The binder covers a mostly helical face of its target, where nonpolar and aromatic side chains sit among many basic ones, with a strand and loops along one edge. The target is Csm2 from Ligilactobacillus salivarius, a protein of the type III-A CRISPR system. Every structure and every binding outcome here is a computed estimate; nothing has been measured.

Target sequence: MYNNQKSRRTYSQEKNKGNYDKVIKQKFPLKFTDESYVDEARKIIEIFEGENFEIFYNKRKKERLTNTQLRNLLAMTSAVYDEARNNGFDHVNEKIAYLKVQFIYQSGRNLAVKAFVEVAQLVELVDKIRDLKKMDDLLRFCHYMEALIAYFKYYGGADK
Starting binder sequence: NSDADSSRRVIAALDRLLAILGELQDKALAEGDADAFDEDELENFIRDFLENNPDLSPSARRFFMDAVKLVRAAADAFERRFREAEDDD

The two are predicted to dock like this:
């Protein structure tokens, strides 16, 4: 019965750092193919579901990942895709760079969003898409974001 | 200085600026110390870039400054939230 106390004491000392580092360490390399991206999105959301979608630094106030935040990131992504589809990929180089800035901006406002952007590798994927200049990769990125949102809802993520 | 050349220079600068911001945030989190978050590194980079590139096209310069506003806002938001958490200790 009291063996649990030693584990709890060790956990309590590490709890002073919060769960941010624990979540970041679970980041894994993405293949990001037509065949893999949906399962990869599921695995990413499962990392956050394992922490009840709440991220905190130290013992302080927990910050929540929400459906509204994820939909905002998707809307920005979809706007870039629509521009590229209508006017060609070469017309969106700056908009793609600005999308990256927008992801980092939202990350600065909420630690759970920061962890999500990092674990989902949104910046790295945008960099790769910009370098490859392929509409199919940009479309897959939009679908990846949709898959992330779908699994977020499936696992009971909050609207707010 | 073509518009495309100005755009490439701005995009590269923003990539570096975002990397600097990320490094500062990660250092502050790892050290648990708000003083490790030195915004002067961001502002020095911005100033140096603008001084070294006075011939940017007007549209590229505007794009850079719009992005800088967001980078500054992200830095301020992070520092404020980080200091609030630190003050509870």
């Amino acid at each position: 019965m009291y063996n649990n106390q030693k584990s709890r004491r060790t956990y309590s000392q590490e709890k002073n750092k919060g769960n941010y580092d624990k979540v970041i360490k679970q980041k894994f390399p993405l293949k990001f193919t037509d065949e893999s991206y949906v399962d990869e999105a599921r695995k990413i959301i499962e990392i956050f579901e394992g922490e009840n979608f709440e991220i905190f630094y130290n013992k302080r106030k927990k910050e929540r990942l929400t459906n509204t935040q994820l939909r905002n990131l998707l809307a920005m992504t979809s706007a870039v895709y629509d521009e590229a589809r209508n006017n060609g990929f070469d017309h969106v180089n700056e908009k793609i760079a600005y999308l990256k800035v927008q992801f980092i901006y939202q990350s600065g406002r909420n630690l759970a969003v920061k962890a999500f952007v990092e674990v989902a590798q949104l910046v790295e994927l945008v960099d790769k898409i910009r370098d490859l200049k392929k509409m199919d990769d940009l479309l897959r990125f939009c679908h990846y974001m949709e898959a992330l949102i779908a699994y977020f809802k499936y696992y009971g993520g909050a609207d707010k | 200085n073509s518009d495309a050349d100005s755009s490439r220079r701005v995009i590269a600068a923003l990539d570096r600026l975002l990397a600097i911001l990320g490094e500062l945030q990660d250092k502050a989190l790892a050290e648990g110390d708000a003083d490790a978050f030195d915004e002067d590194e961001l502002e020095n980079f911005i100033r140096d870039f603008l001084e070294n590139n006075p011939d940017l096209s007007p549209s590229a310069r505007r794009f850079f400054m719009d992005a800088v506003k967001l980078v500054r806002a992200a830095a301020d938001a992070f520092e404020r939230r980080f200091r609030e958490a630190e003050d509870d200790d």

The binder lays two helices on this face. On its first helix, Ile11, Leu18, Leu21 and Leu29 meet a nonpolar strip that includes the target's Ala97, Val101 and Ile104, while Asp15 and Asp26 form salt bridges with the target's Lys100, Arg130 and Lys114. On its third helix, Phe63, Ala67 and Leu70 lie against the target's Tyr98 and Val101, Ala73 and Ala74 meet Tyr105, and Arg81 pairs with Glu63. The starting design is the first reference.

Round 1: Ile11 to Leu

Binder Ile11, on the first helix, rests against the target's Asn93, Glu94 and Ala97. One would expect the Leu11 variant, compared with the reference, to bind the target more weakly. Leu11 keeps only faint contact with the same three residues. The two side chains are equal in size and greasiness, so the likely problem is shape: leucine branches at a different point and seems to fit this spot less well. The reference stays.

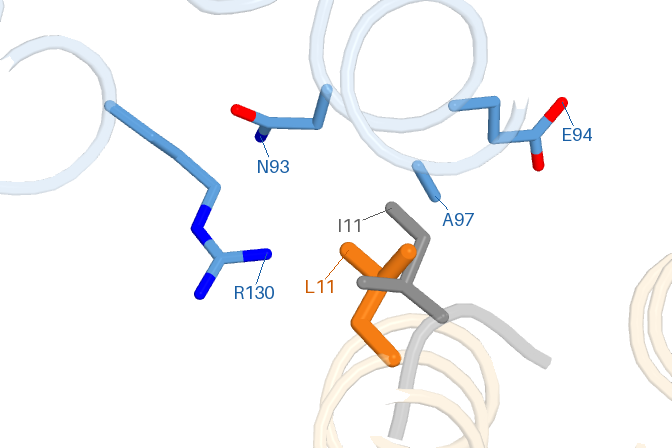
Ile11 to Leu beside the target's Asn93, Glu94, Ala97 and Arg130, with the old side chain gray, the new one orange and the target blue. In every panel, a dashed line is a polar contact in that particular model; the discussion ignores those that don't recur across predictions.

Round 2: Ala73 to Glu

Ala73, on the third helix, touches the target's Tyr105 with its small methyl group. Predicted effect on affinity, Ala73 to Glu: beneficial, by a large margin. Glu73 still lies against Tyr105, and the backbone of binder Leu29 gains a hydrogen bond to the target's Tyr57. A longer, polar side chain may suit the tyrosine, which has both a ring and a hydroxyl, but these contacts hardly account for so large a gain. Glu73 enters the reference.

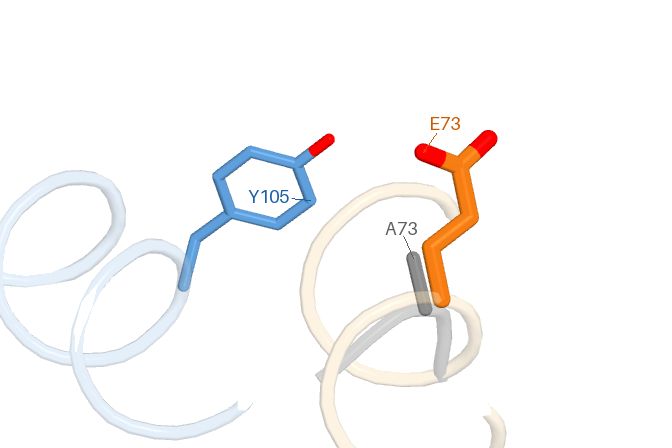
Ala73 to Glu beside the target's Tyr105.

Round 3: Gly32 to Asp

Gly32 sits in a binder loop, where its backbone hydrogen-bonds to the target's Tyr57. So here's the deal with the Asp32 variant, as modelled: it binds the target about the same. Asp32 touches Tyr57, hydrogen-bonds to Asn58 and forms a salt bridge with Arg60. The charges match well, yet the cost of drawing charged groups out of water may cancel the benefit. The reference keeps Gly32.

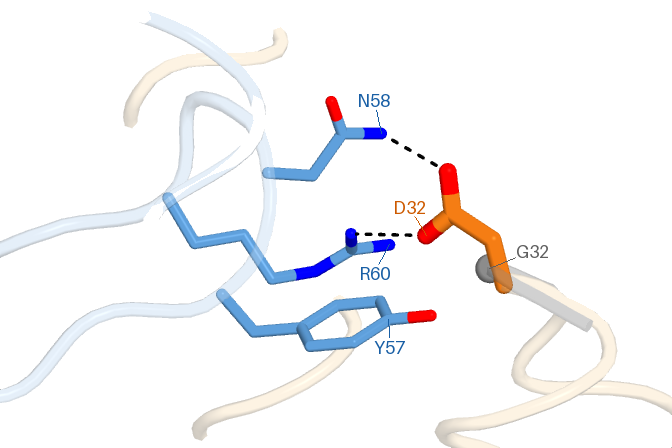
Gly32 to Asp beside the target's Tyr57, Asn58 and Arg60.

Round 4: Leu18 to Arg, with Asp89 to Asn

Leu18, on the first helix, covers the target's Lys100, Val101 and Ile104. Asp89, at the tail, has no lasting contact. As for this pair, the binder is predicted to end up binding worse. Arg18 loses Val101 and places its positive charge near that of Lys100, a plausible cause of the loss. Asn89 still touches nothing, though the pair is not tested apart. The reference is unchanged.

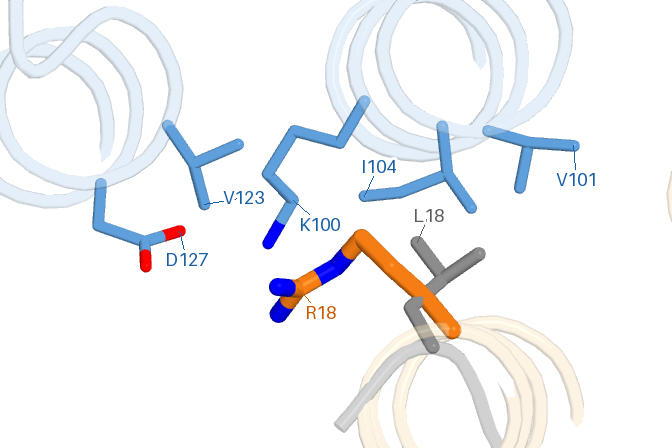
Leu18 to Arg beside the target's Lys100, Val101, Ile104, Val123 and Asp127.

Round 5: Ile11 to Leu, with Ala85 to Asp

Ile11 again starts against Asn93, Glu94 and Ala97, while Ala85, late in the third helix, only grazes the target's Asn58 and Arg60. Predicted binding strength for the double variant seems lower than for the reference. Leu11 again loosens its hold. Asp85 reaches Arg60 but also comes near the like charge of Glu63. Leu11 alone is already predicted to weaken binding, so what Asp85 adds remains unclear. Neither substitution is kept.

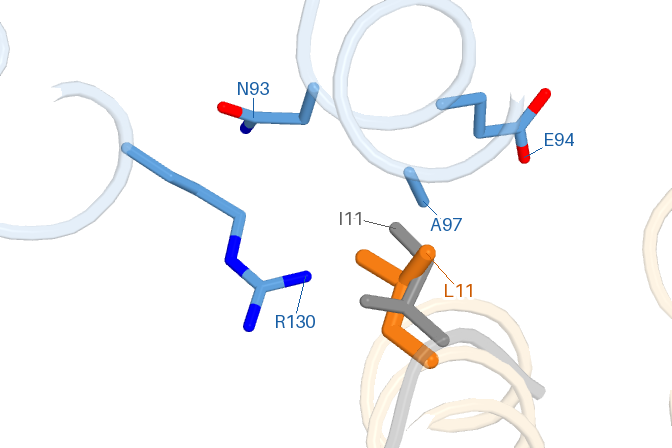
Ile11 to Leu beside the target's Asn93, Glu94, Ala97 and Arg130.

Round 6: Phe63 to Asn, with Asp89 to Trp

Phe63, on the third helix, lies against the target's Glu94 and Tyr98; Asp89 still contacts nothing steadily. One would expect the double variant, compared with the reference, to bind the target more weakly. Asn63 loses Tyr98 and nearly all of Glu94, and Trp89 finds no partner. Replacing a large aromatic group with a small polar one probably gives up nonpolar contact, though the two changes are not separated. The reference stands.

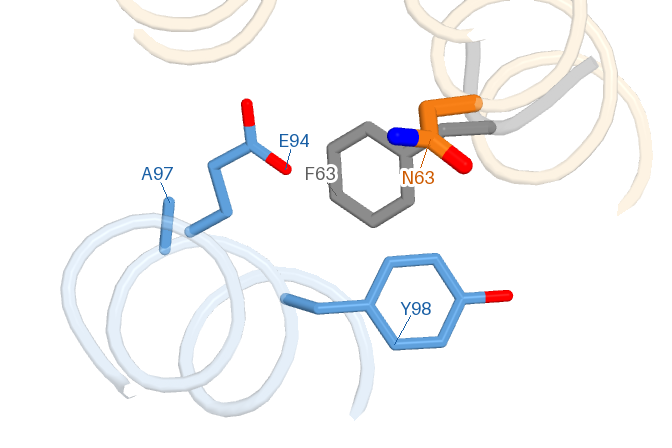
Phe63 to Asn beside the target's Glu94, Ala97 and Tyr98.

Round 7: Ala77 to Ser

Ala77, on the third helix, touches the target's Arg109. Predicted effect on affinity, Ala77 to Ser: none expected. Ser77 keeps that contact, and binder Glu73 gains a hydrogen bond to Tyr105. Serine is scarcely larger than alanine, so a small effect is unsurprising. Ala77 remains in the reference.

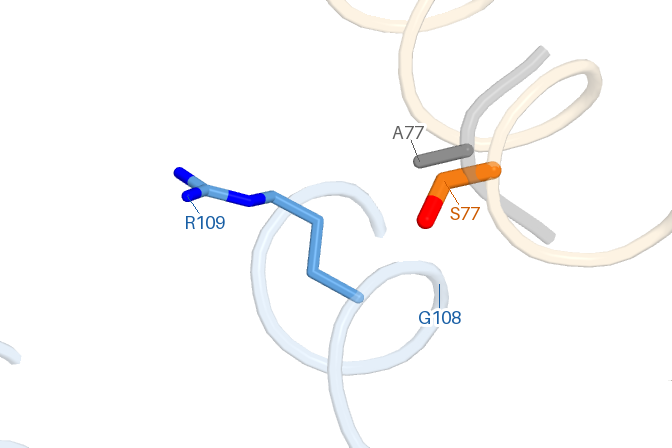
Ala77 to Ser beside the target's Gly108 and Arg109.

Round 8: Leu29 to Ala

Leu29, near the end of the first helix, touches the target's Tyr20, Tyr57, Leu111 and Lys114, and its backbone hydrogen-bonds to Tyr57. So here's the deal with the Ala29 variant, as modelled: it binds the target much worse. Ala29 retains only a faint touch on Tyr57. The likely reason is size, since alanine is too short to fill the space leucine occupied. Leu29 stays in the reference.

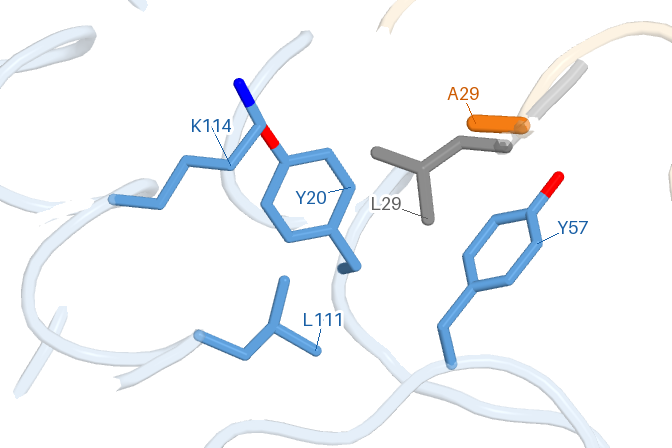
Leu29 to Ala beside the target's Tyr20, Tyr57, Leu111 and Lys114.

Round 9: Phe82 to Met, with Ala85 to Lys

Phe82 lies against the target's Tyr57, and nearby Ala85 has only slight contact with Asn58 and Arg60. As for this pair, the binder is predicted to end up binding about as well as before. Neither new side chain holds a steady contact, but binder Arg81 now touches Glu63 and Glu86 reaches Lys61. Those gains may offset the lost aromatic contact. The reference does not change.

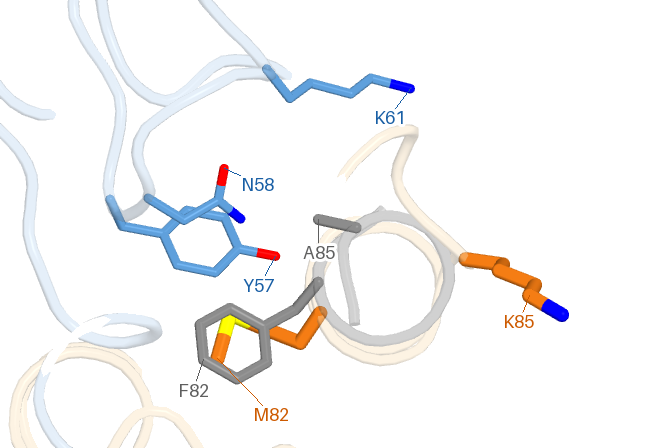
Phe82 to Met and Ala85 to Lys beside the target's Tyr57, Asn58 and Lys61.

Round 10: Ile11 to Leu, with Leu29 to Val

Both positions are on the first helix: Ile11 against Asn93, Glu94 and Ala97, Leu29 against Tyr20, Tyr57, Leu111 and Lys114. Predicted binding strength for the double variant seems far lower than for the reference. Leu11 is again loosely held, and Val29 loses Lys114 and the backbone hydrogen bond to Tyr57. Valine is shorter than leucine and may fill the site poorly, but the share owed to each change is unknown. Both original residues remain.

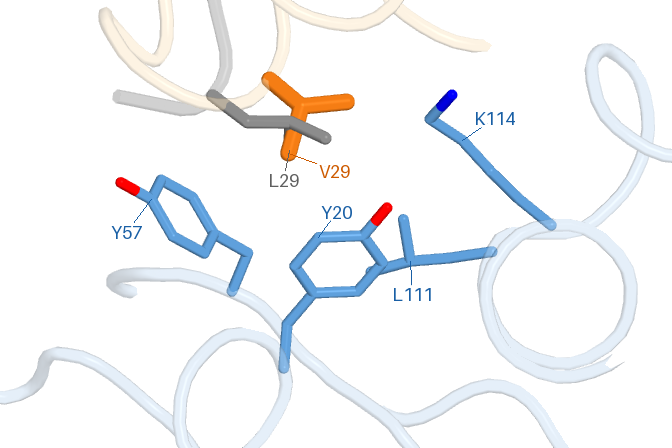
Leu29 to Val beside the target's Tyr20, Tyr57, Leu111 and Lys114.

Round 11: Phe63 to Leu

Phe63 returns, resting on Glu94 and Tyr98. One would expect the Leu63 variant, compared with the reference, to bind the target just as tightly. Leu63 touches the same two residues. This suggests that the position needs a sizeable nonpolar group rather than an aromatic ring. The reference keeps Phe63.

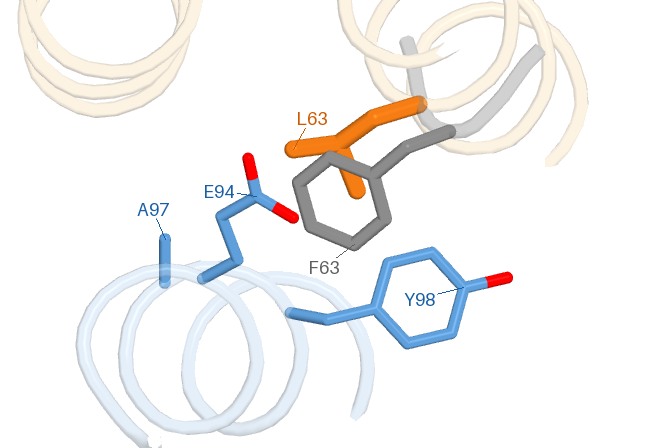
Phe63 to Leu beside the target's Glu94, Ala97 and Tyr98.

Round 12: Ser7 to Tyr

Ser7, early in the first helix, touches and hydrogen-bonds to the target's Glu94. Predicted effect on affinity, Ser7 to Tyr: none expected. Tyr7 rests on Glu94 without the hydrogen bond, so its larger surface may make up for that loss. Elsewhere, binder Glu84 gains a salt bridge with Lys61, while Leu29 loses its backbone hydrogen bond to Tyr57. Ser7 stays.

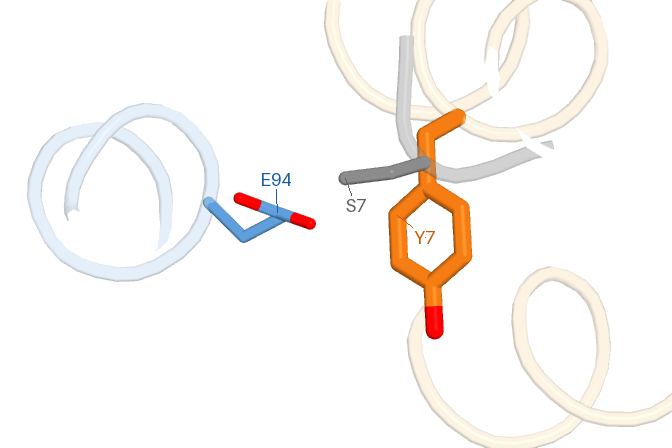
Ser7 to Tyr beside the target's Glu94.

Round 13: Ala67 to Ser, with Asp88 to His

Ala67 lies between the target's Tyr98 and Val101, and Asp88, near the end of the third helix, forms a salt bridge with Arg60. So here's the deal with the double variant, as modelled: it binds the target better. Ser67 keeps only Val101, and His88 trades the salt bridge for a backbone hydrogen bond to Arg60. Glu84 pairs with Lys61, but that same gain brought no improvement with Tyr7. The contacts leave the result unexplained, and neither change can be credited alone. Both enter the reference, alongside Glu73.

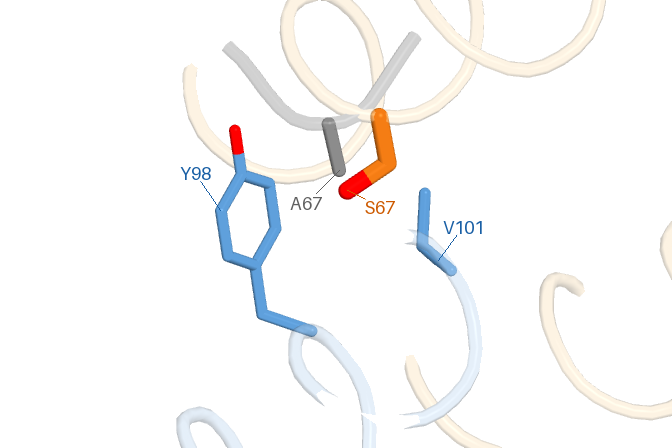
Ala67 to Ser beside the target's Tyr98 and Val101.

Round 14: Ala77 to Ser

The same substitution is now tried on the updated reference, where Ala77 still touches Arg109. As for Ala77 to Ser, the binder is predicted to end up binding about as well as before. Ser77 holds the same contact, in keeping with so small a change in size. Ala77 is retained.

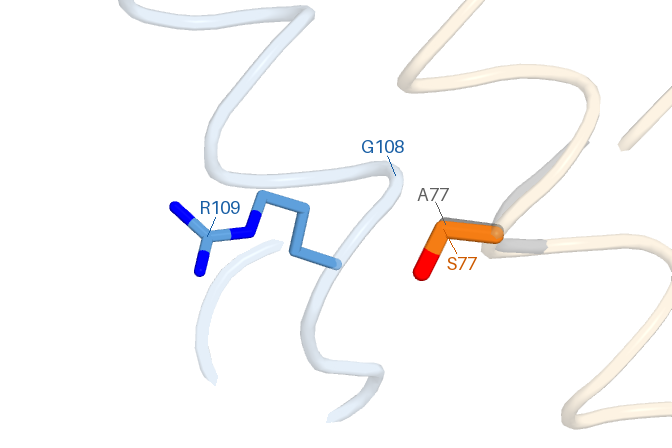
Ala77 to Ser beside the target's Gly108 and Arg109.

Round 15: Ser7 to Asn, with Leu70 to Val

Ser7 hydrogen-bonds to Glu94, and Leu70, mid-way along the third helix, spans the target's Tyr98, Val101 and Tyr105. Predicted binding strength for the double variant seems far lower than for the reference. The model settles on no reliable placement, so there are no new contacts to read. Shortening Leu70 may cost nonpolar contact, but Asn7 cannot be ruled out. The reference holds.

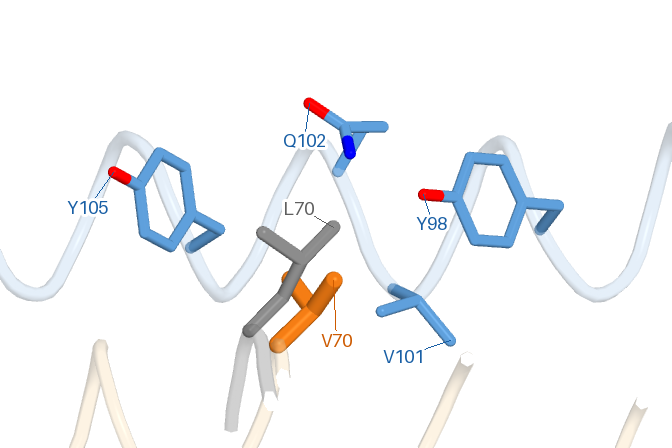
Leu70 to Val beside the target's Tyr98, Val101, Gln102 and Tyr105.

Round 16: Leu18 to Glu, with Gly32 to Asp

Leu18 covers Lys100, Val101 and Ile104; Gly32 now has no steady contact. One would expect the double variant, compared with the reference, to bind the target much more weakly. The binder shifts on the surface. Glu18 keeps only Ile104, while Asp32 touches Tyr57, hydrogen-bonds to Asn58 and pairs with Arg60. Putting a charge where leucine met nonpolar residues is a likely cause, but the pair leaves this open. The reference is unchanged.

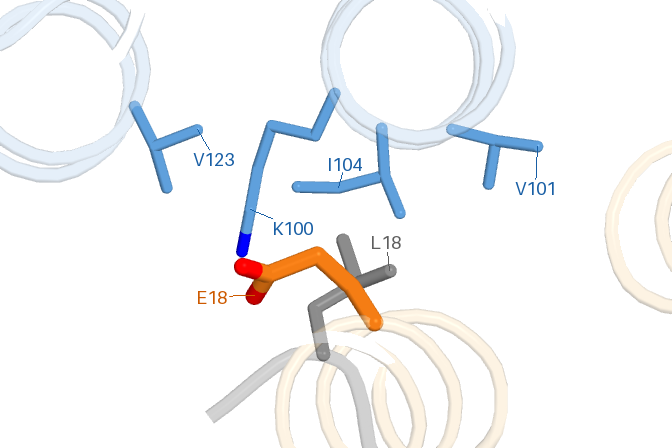
Leu18 to Glu beside the target's Lys100, Val101, Ile104 and Val123.

Round 17: Leu18 to Glu

Here the change at Leu18, against the same three target residues, stands alone. Predicted effect on affinity, Leu18 to Glu: detrimental. Glu18 forms a salt bridge with Lys100 and still touches Ile104, but loses Val101. The new charge pair apparently does not repay the lost nonpolar contact. Leu18 stays.

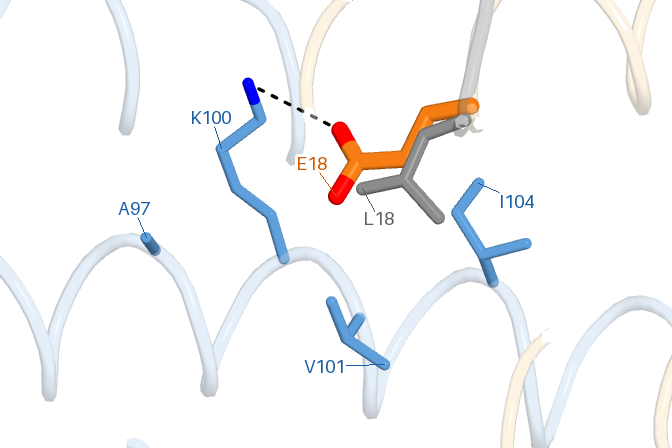
Leu18 to Glu beside the target's Ala97, Lys100, Val101 and Ile104.

The best design overall is therefore the reference from round 13, carrying Ser67, Glu73 and His88. It is predicted to bind far better than the starting design.

Final binder sequence: NSDADSSRRVIAALDRLLAILGELQDKALAEGDADAFDEDELENFIRDFLENNPDLSPSARRFFMDSVKLVREAADAFERRFREAEDHD

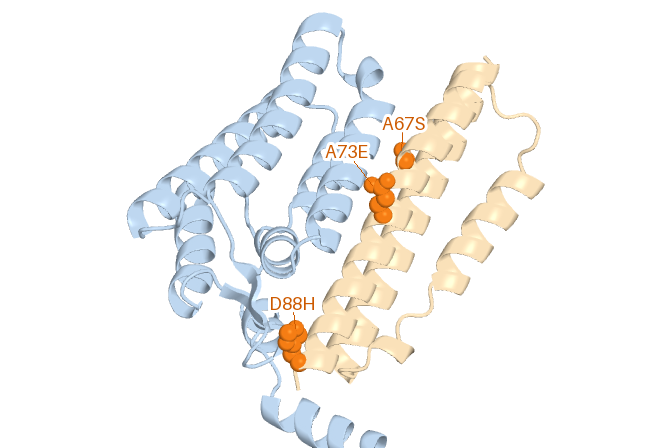
The whole final complex, with the target pale blue, the binder pale orange and the side chains that differ from the start shown as orange spheres.

What this target wants

The predictions favor a firm nonpolar core on the binder's first helix. Position 11 wants isoleucine, not leucine, against Asn93, Glu94 and Ala97. Position 18 wants leucine over Val101 and Ile104; glutamate is predicted to weaken binding even when it pairs with Lys100, and arginine fares poorly too, though tested only alongside another change. Position 29 wants the full length of leucine, since alanine is costly and valine looks doubtful.

On the third helix, position 63 accepts phenylalanine or leucine against Tyr98, while asparagine appears in a weaker pair. Leucine at 70 is best kept, though its replacement was never tested alone. Glutamate at 73, beside Tyr105, is the clearest single gain. Serine at 67 and histidine at 88 are favored only as a pair.

Other positions are more forgiving: 7 tolerates tyrosine, 77 tolerates serine, and 82 and 85 together accept methionine and lysine. Aspartate at 32 gains contacts but no predicted affinity. What to avoid, then, is trimming or charging the nonpolar core, or assuming that a new salt bridge will pay for what it displaces.